# Mutating a minibinder against an iron-sulfur cluster assembly accessory protein

Target, from Arachidicoccus, possibly a single domain: MDLIEVTPAAQAKIEALRAAAAEQGNPYLRLGARGGGCGVAVTYYLGFDKAEATDQVFSVAGIDCIINKGQLMQLQGIRLDYLETDSEQGFQFIPAAVS

Starting binder, 70 residues: DYKGYKRVRWLSFYFKGKVYDMELYRDENGDYLLVVYVYDEDDNLIDIREYDGEDVDKDMIWDKPFKILQ

Backbone model:
């Protein structure tokens, strides 16, 4: 039902980055994808930006987000998580299991 | 892995039309190496940046992301 899902762990890390980004004039969490052509795997990314007319604006987990409308199908149903173990840390983008 | 290093942190970060794939590595001695791959709007790799020494630590990606982007 939701466009994307954000776990509590990811929410906490995004909020840690958001203050500096908003101070730079970029208040929205931008989610996106690159690659995916000619058998190239899709790579997901996040960042902060201003909203444009070509963006879908939405809120999830108290975070104001944007996705370029041309990328909605690639990002639909993604679960954004944050992996934190003793040896590594990073955001994980988990594709929807549901078609 | 990168030149005997193990990747311990990562962030794929969008800023001003570019994607910065930041990968923080650590060797067996605890020394850090930050590698940043820069992609343009057309998904072309346009730059690779490496940072090492005292200024690189486990929190650098989170604390100073905009410094890395300059």
């Amino acid at each position: 039902m939701d466009l994307i899902e954000v776990t509590p762990a990811a929410q906490a890390k995004i909020e840690a980055l958001r203050a500096a980004a908003a101070e730079q004039g970029n208040p929205y969490l931008r989610l996106g994808a690159r690659g995916g052509g000619c058998g190239v795997a899709v790579t997901y990314y996040l960042g902060f930006d201003k909203a444009e007319a070509t963006d879908q604006v939405f809120s999830v987990a108290g975070i104001d987000c944007i996705i370029n409308k041309g990328q909605l199908m690639q990002l639909q149903g993604i679960r954004l998580d944050y992996l934190e173990t003793d040896s590594e840390q990073g955001f994980q983008f988990i594709p929807a299991a549901v078609s | 892995d990168y030149k005997g290093y193990k990747r311990v942190r990562w962030l794929s970060f969008y800023f001003k039309g570019k994607v910065y794939d930041m990968e923080l590595y650590r060797d067996e001695n605890g020394d850090y190496l930050l590698v940043v791959y820069v992609y343009d709007e057309d998904d072309n790799l346009i730059d690779i940046r490496e940072y090492d020494g005292e200024d690189v630590d486990k929190d650098m990606i989170w604390d100073k992301p905009f410094k890395i982007l300059q």

At the starting site, the binder's first strand paired with the target backbone at L46 and Q89. Binder W62 and F66 rested against a target helix carrying L17, A20 and A21, while binder D21, Y39 and D43 gathered around target R34.

All structures and outcomes here were computed, with each effect judged by comparing predicted interfaces, and nothing was measured. Each variant was made from the working design, the best binder up to that point, and compared with it.

## D to K at position 31

Changing D31 to K left predicted affinity about the same. Neither side chain, on the binder's third strand, made steady contact with the target, which may explain why reversing the charge mattered so little. D31 stayed.

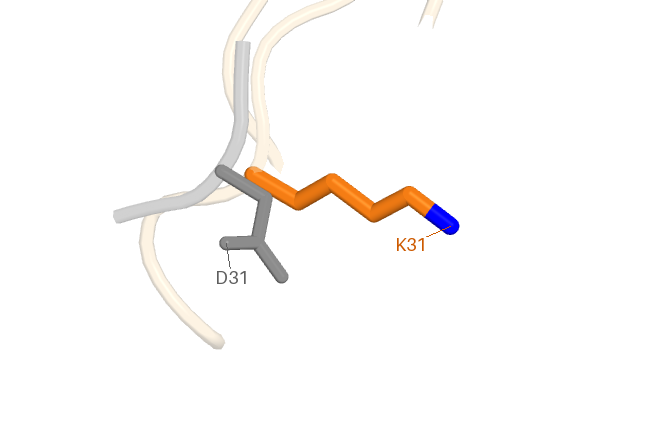
Position 31, with D in gray and K in orange; target residues, blue in these close-ups, are too distant to appear. Throughout, dashed lines are the polar contacts of just the one model drawn; some don't hold up in repeat predictions, and the text doesn't count them.

## S to V at position 12

With V replacing S12, predicted affinity increased. This first-strand residue kept its backbone hydrogen bonding to target L46 and its contact with target Y45, and now also reached target T43. Valine's branched, nonpolar side chain favors strands and probably covered this patch better. V12 entered the working design.

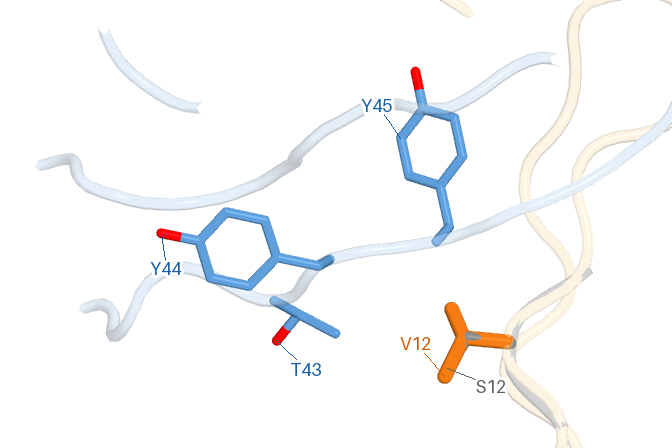
S to V at position 12, beside target T43, Y44 and Y45.

## D to V at position 63

Swapping D63 for V gave a poorer predicted binder. Neither residue touched the target steadily, so the contacts do not explain the loss. Valine is a weak helix former and may have suited the binder's helix badly. D63 was retained.

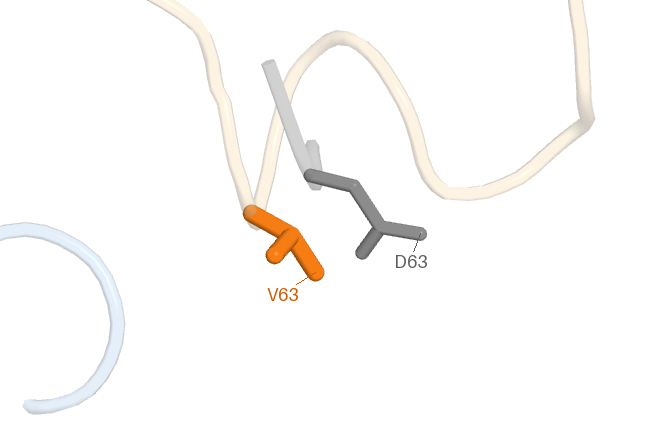
D to V at position 63, with no target residue close enough to draw.

## V to F at position 12 and V to I at position 19

Introducing F12 and I19 together was predicted to impair binding. F12 still touched target T43 and Y45, and I19, on the second strand, still touched Y45. Larger side chains thus found no new partners and may have crowded each other, though either could have been responsible. Both valines stayed.

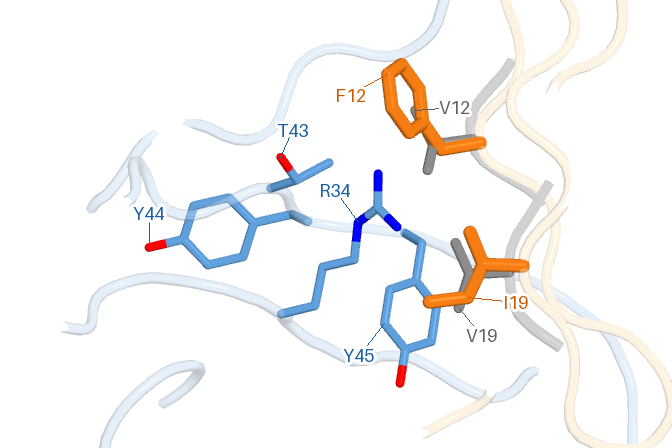
V to F at position 12 and V to I at position 19, near target R34, T43 and Y45.

## F to Y at position 66

The variant with Y in place of F66 was expected to be a stronger binder. This helix residue remained against target A20 and A21 but lost Q24, while binder W62 gained contact with target K13. The hydroxyl showed no hydrogen bond here, so the benefit may have come from how the helices settled together. Y66 was carried forward.

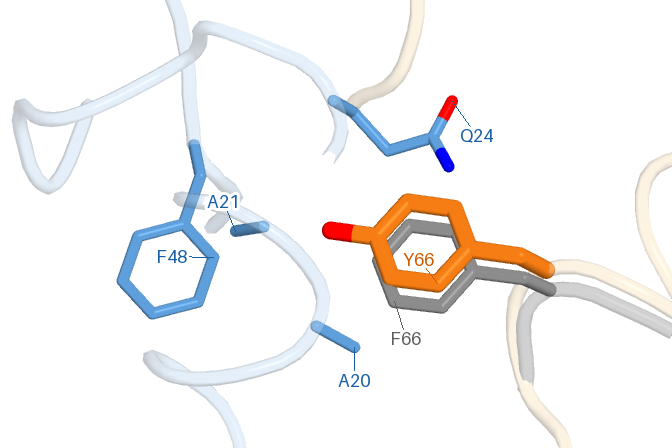
F to Y at position 66, near target A20, A21, Q24 and F48.

## R to A at position 9 and K to M at position 58

The combination of A9 and M58 was predicted to improve binding. R9 had rested on target Q89, which alanine only grazed. In a binder loop, M58 now lay against Q89, whereas lysine had made no steady contact. Binder L11 also gained target L17, while binder W10 lost target L83. Methionine may have offered a better nonpolar cover for Q89, but neither mutation was tested alone. Both joined the working design.

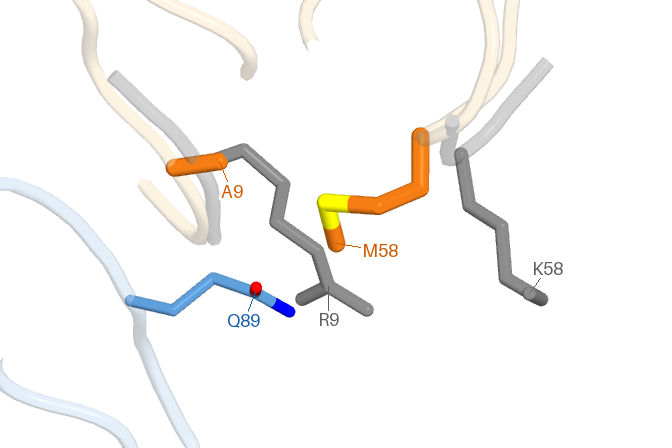
R to A at position 9 and K to M at position 58, around target Q89.

## Y to H at position 39

Predicted affinity decreased when Y39 became H. From the third strand, tyrosine had lain against target R34, which histidine scarcely reached. Binder D43 also lost its hydrogen bond to the target G35 backbone. A broad aromatic face probably supports arginine better than a smaller, more polar ring. Y39 was kept.

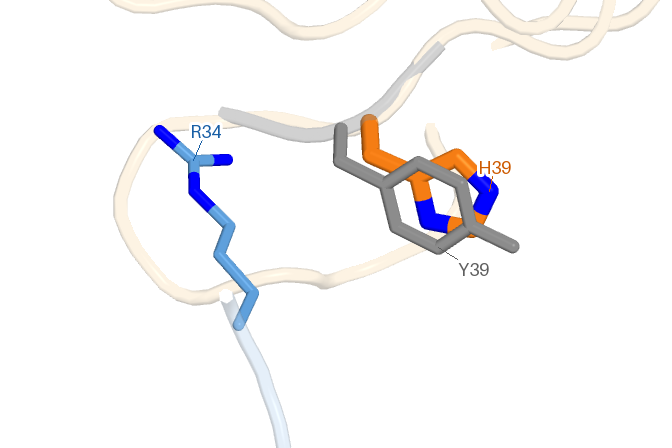
Y to H at position 39, beside target R34.

## D to N at position 43 and D to E at position 63

Together, N43 and E63 made little difference to predicted binding. Loop residue D43 had formed a salt bridge with target R34 and a hydrogen bond to the target G35 backbone. Asparagine gave up both but still touched R34 and hydrogen-bonded to it, suggesting that a neutral partner could serve. Position 63 only brushed target A20, before and after. Neither mutation was adopted.

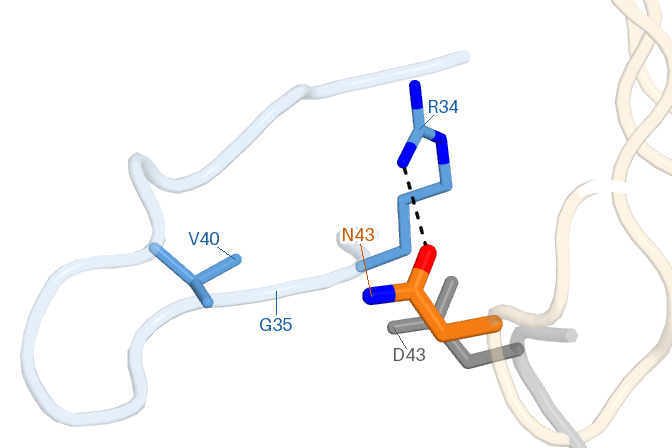
D to N at position 43, near target R34, G35 and V40.

## V to S at position 12 and G to K at position 53

Restoring S12 while introducing K53 produced a poorer predicted binder. Serine kept the backbone pairing but lost target T43, and loop position 53 had no steady target contact either way. This agreed with the earlier preference for valine, although losing a flexible glycine could also have cost something. The working design stood.

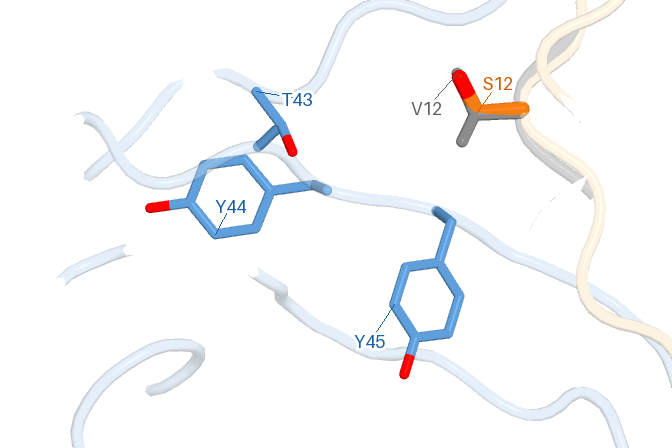
V to S at position 12, beside target T43, Y44 and Y45.

## W to F at position 10 and F to M at position 15

With F10 and M15 in the first strand, the design was expected to be a weaker binder. F10 still lay along target E88, Q89 and G90, but lacking tryptophan's ring NH, it lost the hydrogen bond to the target F91 backbone. M15 lost the faint contact of F15 with target Q24 and N26. Either loss may have mattered, and both mutations were dropped.

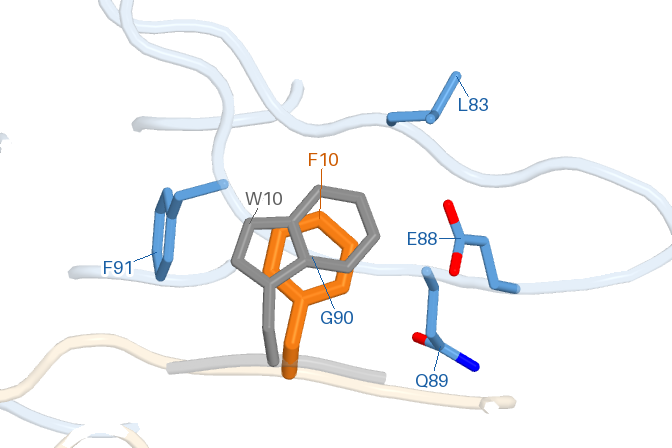
W to F at position 10, against target L83 and E88 through F91.

## L to F at position 11 and V to R at position 12

Predicted affinity fell with F11 and R12. F11 added target L46 to leucine's partners, L17 and F91, but binder F13 lost its own contact with L46. R12 lost target T43, and binder contacts around target R34 were rearranged. The ring may have displaced a neighbor, or arginine may have fitted valine's patch poorly. Neither was kept.

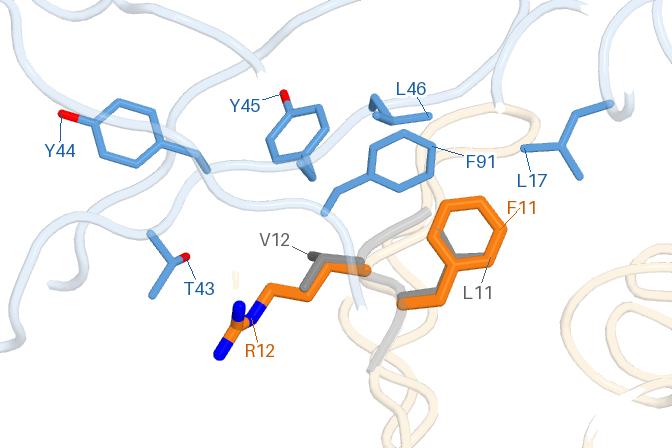
L to F at position 11 and V to R at position 12, near target L17, T43, Y45, L46 and F91.

## F to Y at position 13 and Y to K at position 39

Pairing Y13 with K39 was predicted to weaken binding. F13 had spanned target L46, G47 and F48, but tyrosine lost F48, perhaps because its hydroxyl suited that nonpolar spot badly. K39 hardly touched target R34, echoing the histidine variant and bringing a like charge near it. Their effects could not be separated, and both were discarded.

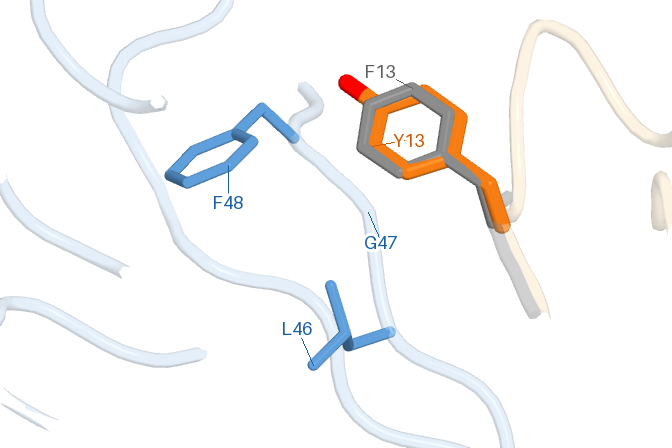
F to Y at position 13, beside target L46, G47 and F48.

## L to R at position 11 and F to A at position 13

The variant carrying R11 and A13 was a far poorer predicted binder. It could not be placed reliably on the target, so its contacts were unknown. L11 had met target L17 and F91, and F13 had covered target L46 through F48. Adding a charge and removing a ring plausibly disrupted this hydrophobic center. L11 and F13 remained.

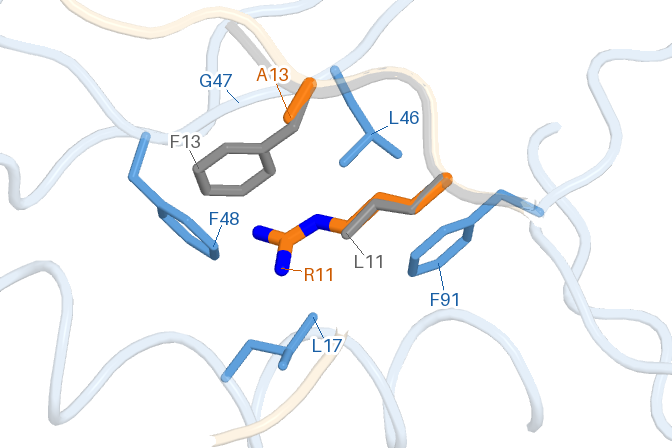
L to R at position 11 and F to A at position 13, with target L17, L46, F48 and F91.

## F to H at position 15 and V to R at position 19

Predicted affinity dropped sharply with H15 and R19. H15 made no steady target contact. R19 touched target T43 and Y45 in place of valine's R34 and Y45, while binder V12 lost T43 and binder Y39 lost R34. The long, positive side chain may have intruded on its neighbors, though histidine's share was unknown. The pair was set aside.

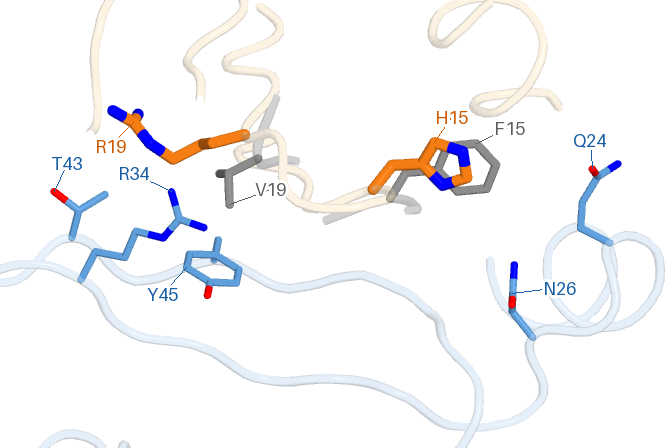
F to H at position 15 and V to R at position 19, near target Q24, N26, R34, T43 and Y45.

## F to N at position 13 and D to Y at position 43

Combining N13 with Y43 was predicted to impair binding severely. No dependable bound arrangement emerged. Asparagine removed the ring that had covered target L46 through F48, and tyrosine replaced a small partner of target R34 with a bulky one. Either could have been disruptive, and the working design was unchanged.

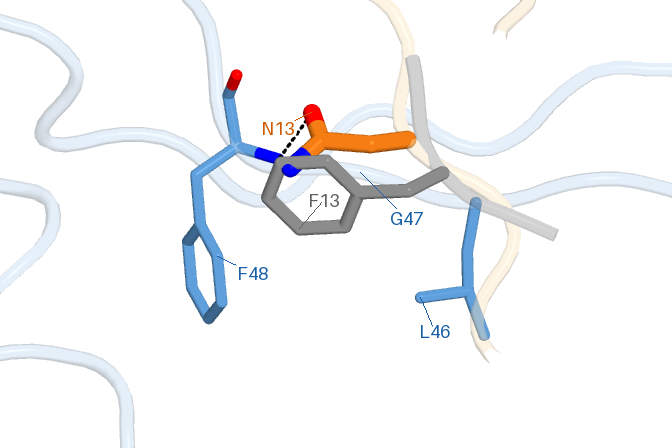
F to N at position 13, with target L46, G47 and F48.

## K to L at position 64 and P to I at position 65

Placing L64 and I65 in the binder's helix yielded a better predicted binder. Position 64 remained without steady target contact, but I65 settled against target L17, which proline had only skimmed. Binder Y66 gained a hydrogen bond to the target A16 backbone, and binder F15 met target N26, although binder L11 lost L17. Replacing proline may have improved both helix geometry and hydrophobic fit, but leucine could have contributed too. Both were carried forward.

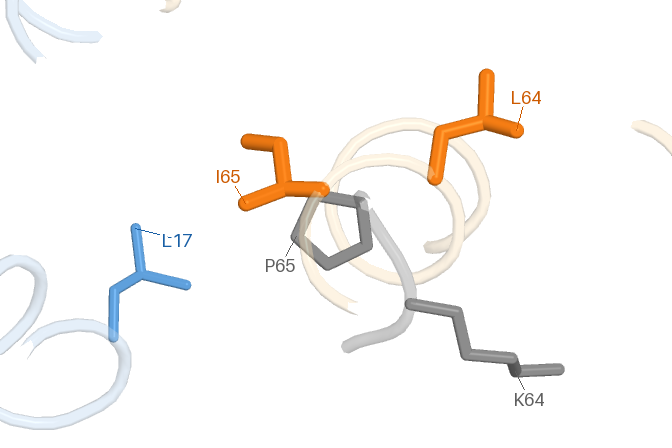
K to L at position 64 and P to I at position 65, near target L17.

## W to F at position 10 and G to L at position 53

Adding F10 and L53 lowered predicted affinity. F10 kept tryptophan's nonpolar contacts but again lost the hydrogen bond to the target F91 backbone, while L53 made no steady target contact. Binder I65 also lost target L17, and binder Y66 its bond to target A16. The repeated loss pointed toward tryptophan's NH, though neither F10 variant isolated it. Neither mutation was retained.

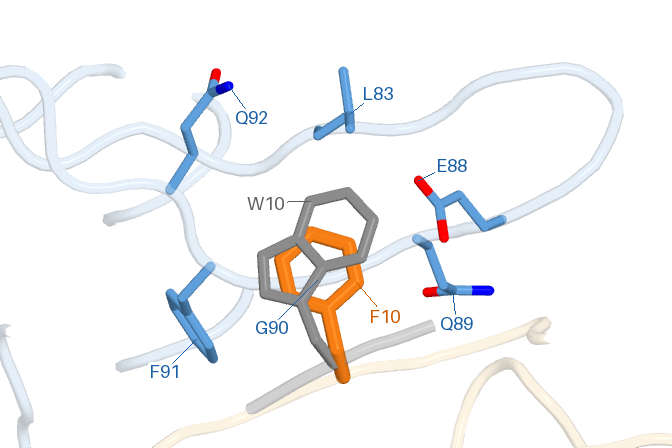
W to F at position 10, against target L83 and E88 through Q92.

## The final design and what the target favors

The best design combined A9, V12, M58, L64, I65 and Y66. It was a far better predicted binder than the start, with a confidently modelled interface.

Final sequence: DYKGYKRVAWLVFYFKGKVYDMELYRDENGDYLLVVYVYDEDDNLIDIREYDGEDVDMDMIWDLIYKILQ

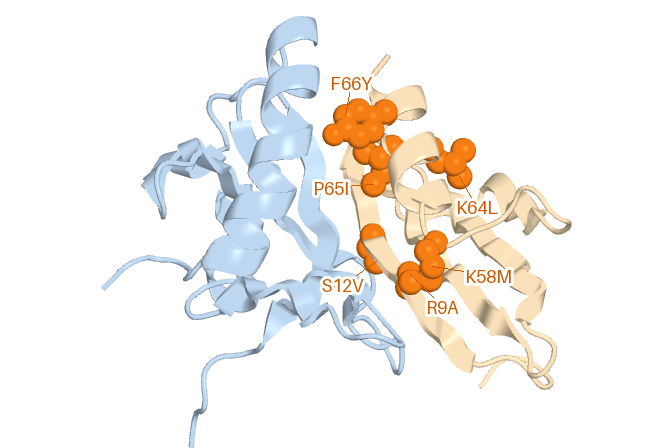
The final complex, with the target pale blue, the binder pale orange and side chains that differ from the start as orange spheres.

The predictions favored a binder strand paired with the target backbone at L46, F48 and Q89. Along it, they favored tryptophan at position 10 to hydrogen-bond with target F91, leucine at 11 against F91, and phenylalanine at 13 over target L46 through F48. Compact valines at 12 and 19 and the untested Y14 covered target Y45.

Target R34 was best served by tyrosine at binder position 39 and a small polar residue at 43, not necessarily charged. The target helix favored large nonpolar or aromatic partners, here W62, I65 and Y66, while binder M58 covered target Q89.

The predictions argued against positive charge at binder positions 11, 12, 19 and 39, extra bulk over target Y45, small side chains at 13, and replacing G53, although all of these came from paired mutations. Valine at 63 was disfavored on its own, despite making no steady contact with the target.